How can a small helical protein hold a surface that mixes acidic and basic side chains with hydrophobic patches and a glycine-rich loop? That is the problem posed by this site on bacterial small ribosomal subunit protein uS8.

The target sequence is: MLTDPIADMLTRIRNAHLALHKEVSVPRSKMKEALAAILKEEGYITDFKMEESSIVIELKYFKGKPVISGLKRISKSGRRVYVGSTDIPRVQNGLGICILSTSSGVLEGTNARSKNVGGELLCEIW

The starting minibinder, 64 residues long, is: HDYLEAYRELRAESEELFEKRPRPEAEKVAKKLRERFLRYLGEGFDNLEEKKRELLRIIREAMQ

Predicted structure:
């Protein structure tokens, strides 16, 4: 039973990286589309393509190693985590990112801080 | 394996940046460094050490 679609997406990416796959497919949703868009914009994936029922994510590697060093699910269905704009974490001393669900949409952490909004802390990527 | 060491060095310098500069300024510099480092890795450049030194120079200039 799939109770955390975001955790599922992150796990599929992690597993695809371990197998050195060129792409990974995840079930389609607007939340996952927003996450993929941020990952592309921030340079962690090469591209993504929306299909009828799935999102196909083109993974990025450097010399056989994934560009994404880590993925961490923060807020979970059994334990939600919310932060105010001043409490948004600094991931990997500023060299990673976090992604929040806010009243202004799904935002990368520094963008959320600059807009003075907080929200649900979804995940951290580095 | 060389990129992991480079990332670790940049992370250490970024920590010092956040200690010495106001957070909004440090965040701008850290974002610039992250974007450049990831771009260099994704492009597959020949001299990672040279590019690492370039990024470290940016950090040091920002701390002045």
């Amino acid at each position: 039973m799939l109770t955390d679609p975001i955790a599922d997406m992150l796990t599929r990416i992690r597993n695809a990286h371990l197998a050195l796959h060129k792409e990974v497919s995840v079930p389609r949703s607007k939340m996952k589309e927003a996450l993929a868009a941020i990952l592309k914009e921030e340079g962690y994936i090469t591209d993504f393509k929306m299909e009828e029922s799935s999102i196909v994510i083109e993974l990025k590697y450097f010399k056989g190693k994934p560009v994404i060093s880590g993925l961490k699910r923060i807020s979970k269905s059994g334990r939600r985590v919310y932060v105010g704009s001043t409490d948004i974490p600094r991931v990997q001393n500023g060299l990673g990112i976090c992604i929040l669900s806010t009243s202004s949409g799904v935002l990368e952490g520094t963008n959320a801080r600059s807009k003075n909004v907080g929200g649900e802390l979804l995940c951290e990527i580095w | 394996h060389d990129y992991l060491e480079a990332y670790r060095e940049l992370r250490a310098e970024s920590e010092e940046l956040f200690e010495k500069r106001p957070r909004p300024e440090a965040e701008k510099v850290a974002k610039k460094l992250r974007e450049r480092f990831l771009r260099y890795l994704g492009e597959g450049f020949d001299n990672l050490e040279e590019k690492k030194r370039e990024l470290l120079r940016i950090i040091r200039e920002a701390m002045q």

Every structure and effect described here is a computed prediction, untested at the bench. Each variant is made from the working design, the best so far, and compared with it.

## Position 34

In the binder's second helix, Arg34 forms a salt bridge with the target's Glu42 and lies against its Leu95, Gly96 and Ile97. Is changing arginine 34 to threonine better, worse or a tie?

Far worse, in the prediction, with no reliable bound arrangement. Short, neutral threonine probably supplies neither arginine's reach nor its charge.

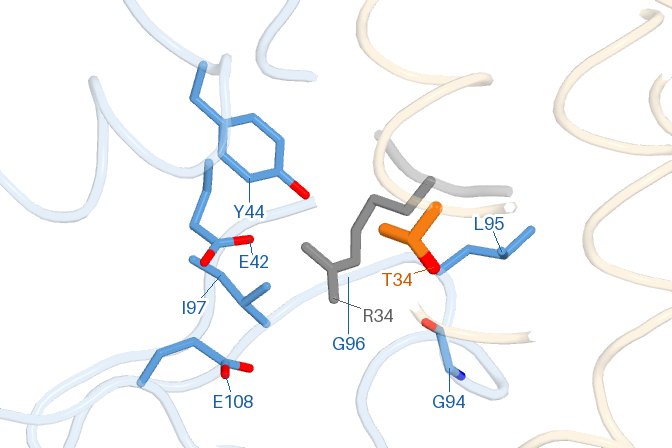
Arginine 34 to threonine, overlaid on the earlier pose near the target's Glu42 and Leu95, with the old side chain gray, the new one orange and target residues blue. Dashes in these pictures mark polar contacts in a single prediction; the discussion ignores those that don't recur across predictions.

## Positions 10 and 38

The binder's Leu10, in the first helix, grazes target Leu95, while Leu38, in the second, rests on target Tyr44. Would changing leucine 10 to tyrosine and leucine 38 to tryptophan give a firmer hold?

No, the predicted hold is far weaker, and the binder's placement becomes uncertain. The larger rings may crowd the interface, though neither can be blamed alone.

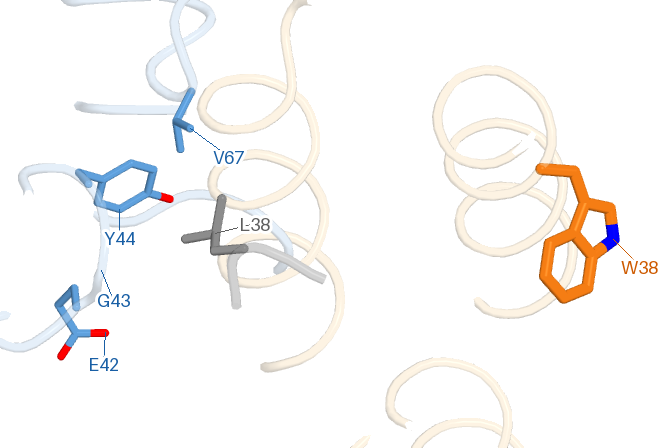
Leucine 38 to tryptophan, overlaid on the earlier pose near the target's Tyr44 and Val67.

## Position 35

On the second helix, Glu35 sits close to another acid, the target's Glu42. After changing glutamate 35 to lysine, how does the binder compare?

It is predicted to bind far better, and becomes the working design. Lys35 meets Glu42, while binder Phe18 gains contact with target Asn93 and binder Lys31 hydrogen-bonds to target Asn111. Exchanging repulsion for attraction is the likely reason.

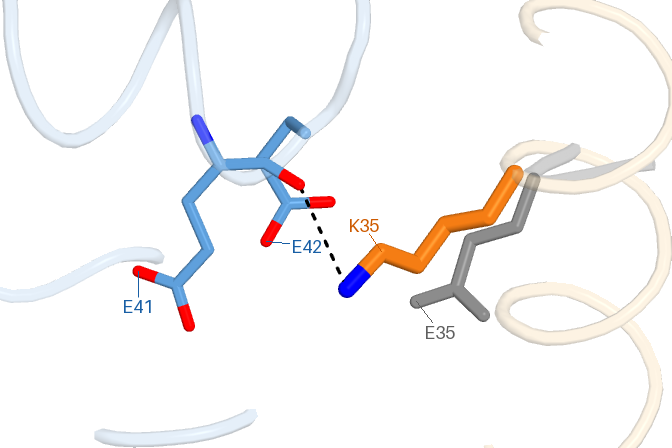
Glutamate 35 to lysine beside the target's Glu41 and Glu42.

## Charge at 34

Binder Arg34 pairs with the target's Glu42 and now hydrogen-bonds to the backbone of its Gly94 and Gly96. Could changing arginine 34 to glutamate weaken the interaction?

Yes, it is expected to weaken it greatly, and no dependable complex emerges. Glutamate presumably repels Glu42, and it cannot donate hydrogen bonds to backbone carbonyls.

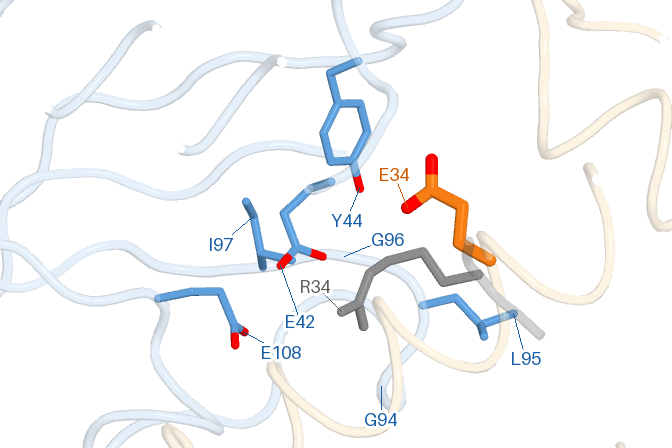
Arginine 34 to glutamate, overlaid on the earlier pose near the target's Glu42, Gly94 and Gly96.

## Position 14

Ser14, in the first helix, hydrogen-bonds to the backbone of target Asn93 and touches target Leu95. Does changing serine 14 to alanine make binding stronger or weaker?

Much weaker, by prediction, with no settled position on the target. Alanine lacks only the hydroxyl, so the lost hydrogen bond is a plausible contributor.

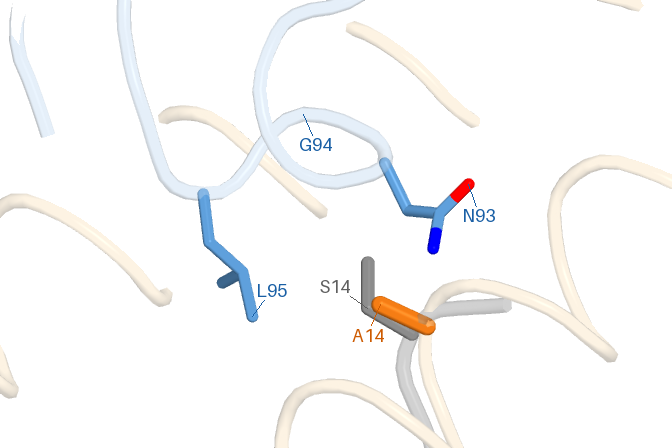
Serine 14 to alanine beside the target's Asn93, Gly94 and Leu95.

## Position 53

Arg53, in the third helix, has no lasting contact with the target. Would you call arginine 53 to glutamine a gain, a loss or a tie?

A predicted gain, and it is carried forward. Gln53 also lacks a steady partner. Binder Leu33 now meets target Leu95, but the contacts offer no direct explanation.

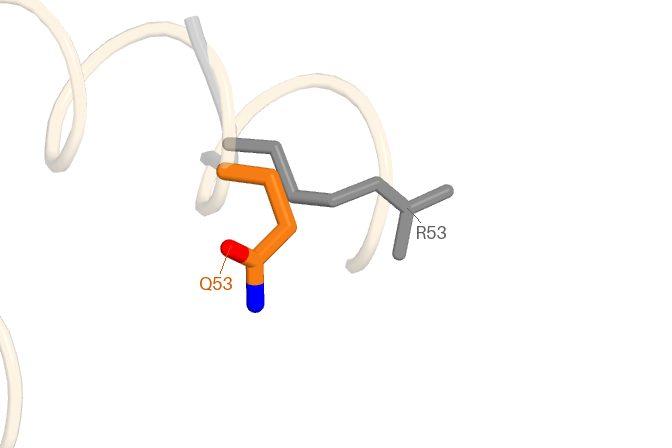
Arginine 53 to glutamine, with no target residue near enough to draw.

## Positions 15 and 35

The first helix's Glu15 lies against target Asn93, and binder Lys35 against target Glu42. With glutamate 15 to methionine and lysine 35 to glycine, would the binder grip more firmly?

No, far less firmly in the model, which finds no convincing placement. Glycine removes a positive charge and may loosen the helix, but methionine's share is unknown.

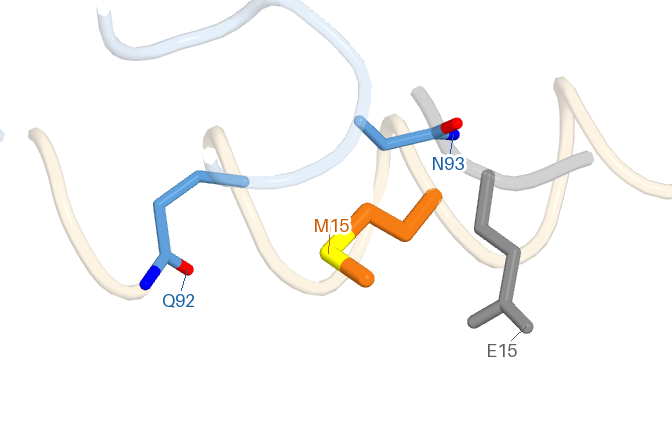
Glutamate 15 to methionine beside the target's Gln92 and Asn93.

## Position 18

Phe18, in the first helix, rests on the target's Arg90 and Gly94. How does binding compare after changing phenylalanine 18 to tryptophan?

It is predicted to be comparable, so phenylalanine stays. Trp18 touches Arg90 and hydrogen-bonds to the backbone of target Asn93, while binder Ser14 loses its contacts, including its own bond to that backbone. These changes, with new polar contacts from binder Lys31 and Lys35, may balance out.

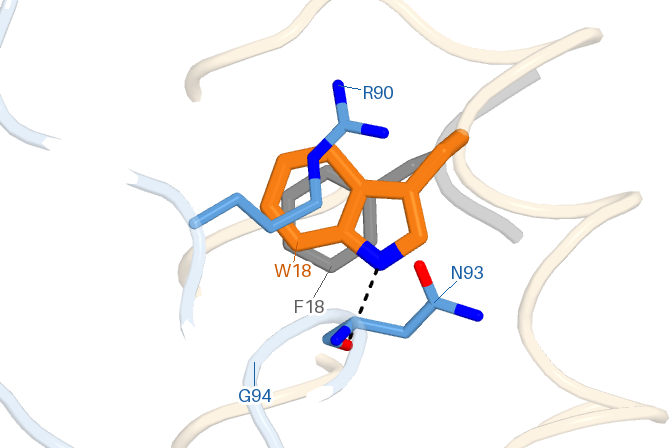
Phenylalanine 18 to tryptophan beside the target's Arg90, Asn93 and Gly94.

## Position 20

Lys20, in the first helix, has no regular partner on the target. Could changing lysine 20 to alanine weaken binding?

Yes, predicted binding falls. Ala20 has no regular partner either, so the contacts leave this unexplained.

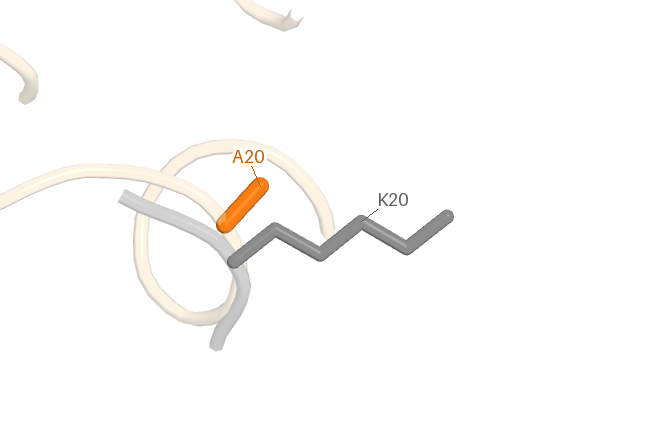
Lysine 20 to alanine, with no target residue near enough to draw.

## Position 27

On the second helix, Glu27 touches the target's Thr110 and forms a salt bridge with its Arg113. Which word fits binding after glutamate 27 to lysine, stronger or weaker?

Weaker, by a wide predicted margin, and the bound arrangement is uncertain. Lysine probably turns an attraction to Arg113 into a repulsion.

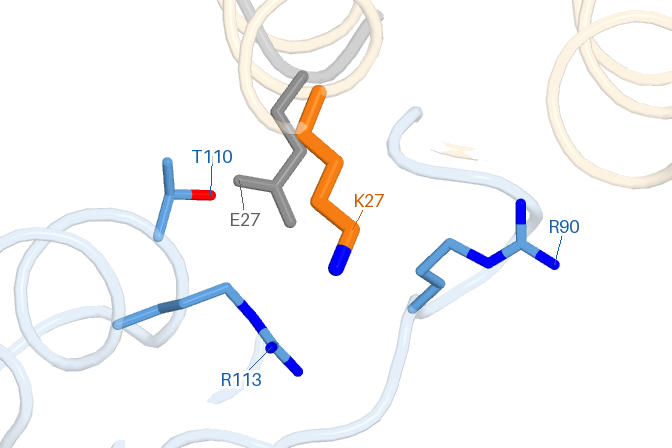
Glutamate 27 to lysine beside the target's Arg90, Thr110 and Arg113.

## Positions 14 and 18

Binder Ser14 bonds to the backbone of target Asn93, and binder Phe18 covers target Arg90 and Gly94. Is combining serine 14 to alanine with phenylalanine 18 to tyrosine better, worse or even?

Worse, as computed. Both new residues keep their predecessors' packing, but the serine's hydrogen bond disappears, as does one from binder Arg23 to the backbone of target Ile88. This fits a role for the serine hydroxyl without isolating it.

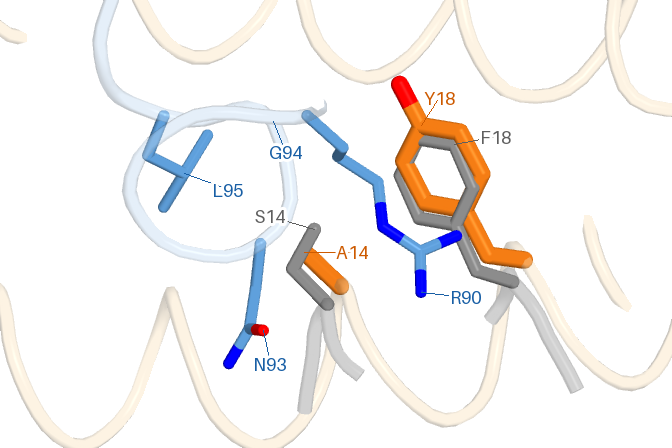
Serine 14 to alanine and phenylalanine 18 to tyrosine beside the target's Arg90, Asn93 and Leu95.

## Positions 15 and 33

Binder Glu15 contacts target Asn93, and the second helix's Leu33 contacts target Leu95. Would glutamate 15 to lysine together with leucine 33 to valine tighten the hold?

Yes, the modelled hold is firmer, and both join the working design. Lys15 still meets Asn93, while Val33 only brushes Leu95. The contacts do not explain the gain, and neither replacement can claim it alone.

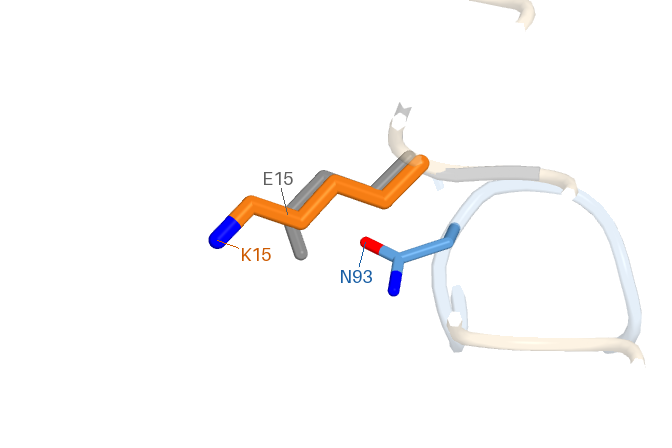
Glutamate 15 to lysine beside the target's Asn93.

## Position 45

Phe45, in a binder loop, leans on the target's Phe62. Where does changing phenylalanine 45 to proline leave the binder?

Ahead in predicted binding, so proline is kept. Pro45 retains the contact, binder Leu48 joins it on Phe62, and binder Tyr3 reaches target Val67. Proline's restricted backbone may shape the loop so that nearby residues fit better.

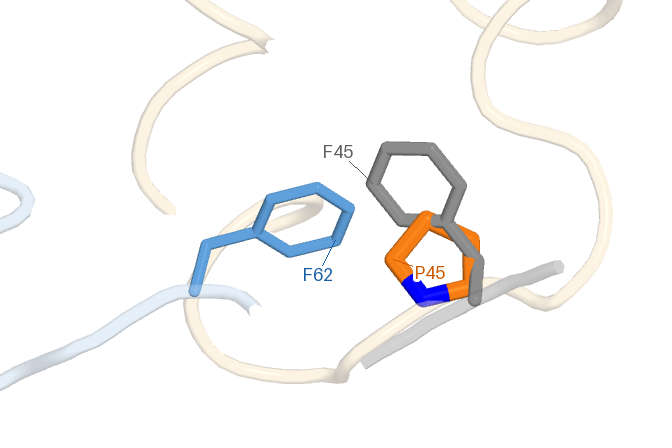
Phenylalanine 45 to proline beside the target's Phe62.

## Positions 34 and 48

Binder Arg34 links target Glu42 with the backbone of target Gly94, and the third helix's Leu48 touches target Phe62. Might arginine 34 to phenylalanine plus leucine 48 to phenylalanine weaken the interaction?

Yes, severely, according to the prediction. Phe48 still meets Phe62, and Phe34 lies against target Tyr44 and Leu95 without arginine's polar bonds. Binder Tyr3 and Tyr7 also lose contacts. Earlier variants make losing arginine the likelier cause.

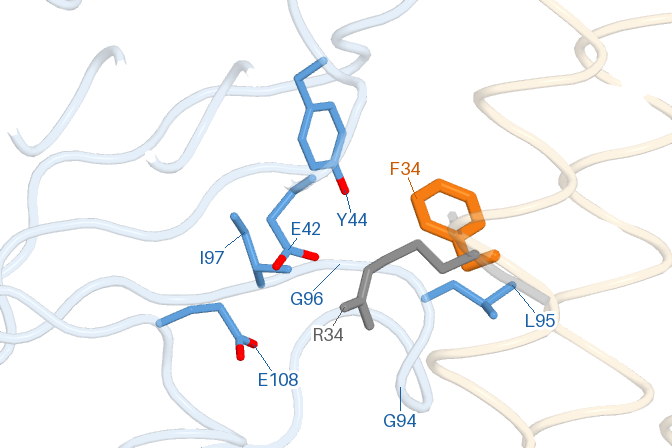
Arginine 34 to phenylalanine beside the target's Glu42, Tyr44 and Leu95.

## A ring at 35

Binder Lys35 now only skims the target's Glu41 and Glu42. Is binding stronger or weaker after changing lysine 35 to tyrosine?

Far weaker, the model suggests. Tyr35 skims the same acids, and binder Tyr3 loses its hold on target Pro66 and Val67. Lysine's charge probably helps even without close contact, since electrostatic attraction acts across a gap.

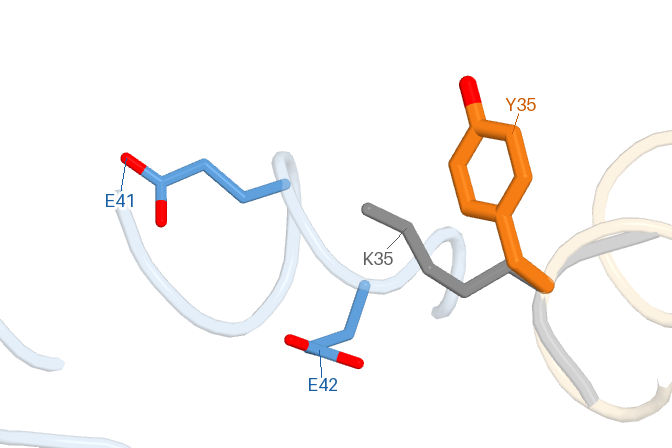
Lysine 35 to tyrosine beside the target's Glu41 and Glu42.

## A hydroxyl at 18

Binder Phe18 now lies across the target's Arg90, Asn93 and Gly94. Is phenylalanine 18 to tyrosine, on its own, better, worse or a tie?

A predicted tie, leaving the working design unchanged. Tyr18 keeps the same partners, although binder Arg23 loses its bond to target Ile88. An aromatic ring seems sufficient, which points to alanine as the liability in the earlier pairing.

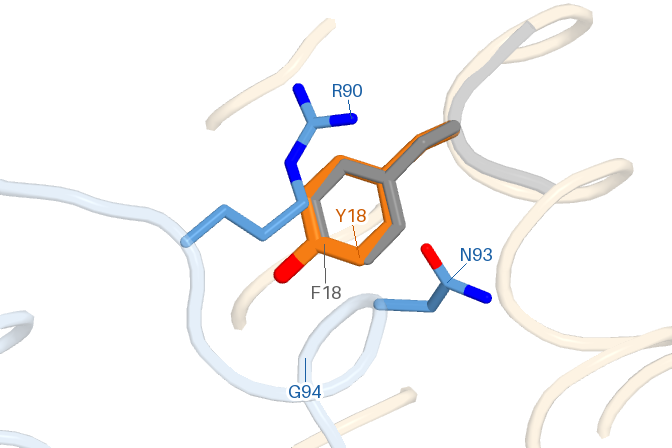
Phenylalanine 18 to tyrosine beside the target's Arg90, Asn93 and Gly94.

## Positions 15 and 38

Binder Lys15 touches target Asn93, and binder Leu38 sits on target Gly43 and Tyr44. Would lysine 15 to threonine with leucine 38 to phenylalanine hold the target more firmly?

No, the expected hold is much looser. Yet Thr15 adds a hydrogen bond to Asn93, Phe38 reaches target Val67, and further contacts appear elsewhere. These gains cannot explain the loss, and the replacements' effects cannot be separated.

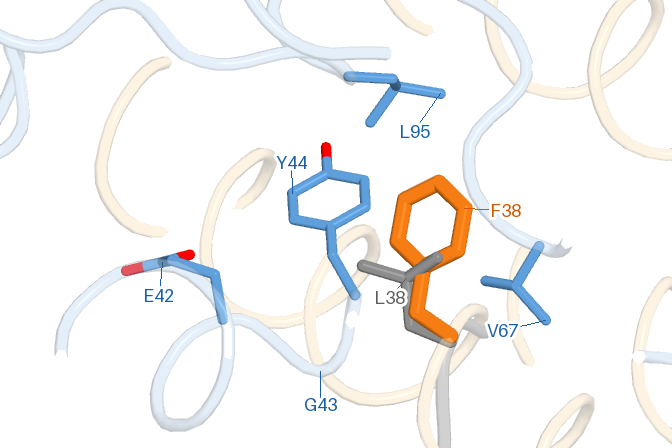
Leucine 38 to phenylalanine beside the target's Gly43, Tyr44 and Val67.

## Position 23

Arg23, in the second helix, hydrogen-bonds to the backbone of target Ile88 but sits near the like charges of target Arg90 and Arg113. How does the binder fare with arginine 23 to glycine?

It is predicted to bind worse, so arginine stays. Gly23 makes no lasting contact, and binder Phe18 slips off target Gly94. Losing the hydrogen bond and loosening the helix may outweigh any relief from repulsion.

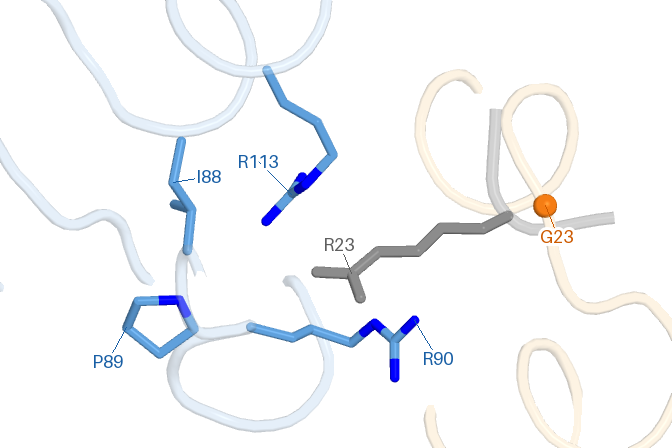
Arginine 23 to glycine beside the target's Ile88, Arg90 and Arg113.

## What the target wants

The best design, predicted to bind far better than the start, carries Lys15, Val33, Lys35, Pro45 and Gln53.

Its sequence is: HDYLEAYRELRAESKELFEKRPRPEAEKVAKKVRKRFLRYLGEGPDNLEEKKQELLRIIREAMQ

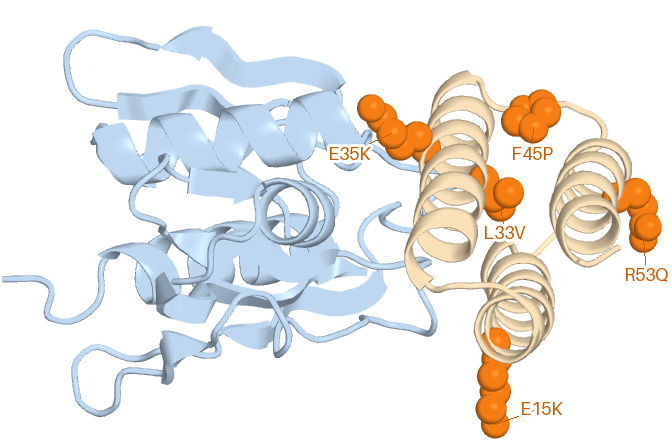
The final complex, with the target pale blue, the binder pale orange and side chains that differ from the start as orange spheres.

The predictions favor charges matched locally: arginine at binder position 34, spanning target Glu42 and the loop around Leu95; lysine at 35, near target Glu41 and Glu42; and glutamate at 27, facing target Arg113. Along the target's loop they favor serine at 14, an aromatic ring at 18 and arginine at 23. Binder Tyr3, Tyr7 and Arg11 also line the modelled interface, though no variant tests them.

On the hydrophobic side, the predictions favor proline at 45 against target Phe62 and, more tentatively, leucine at 38, where larger rings fare badly but appear only alongside other replacements. They argue against acids at 34 or 35, lysine at 27, and giving up the positive side chains at 20, 23, 34 or 35.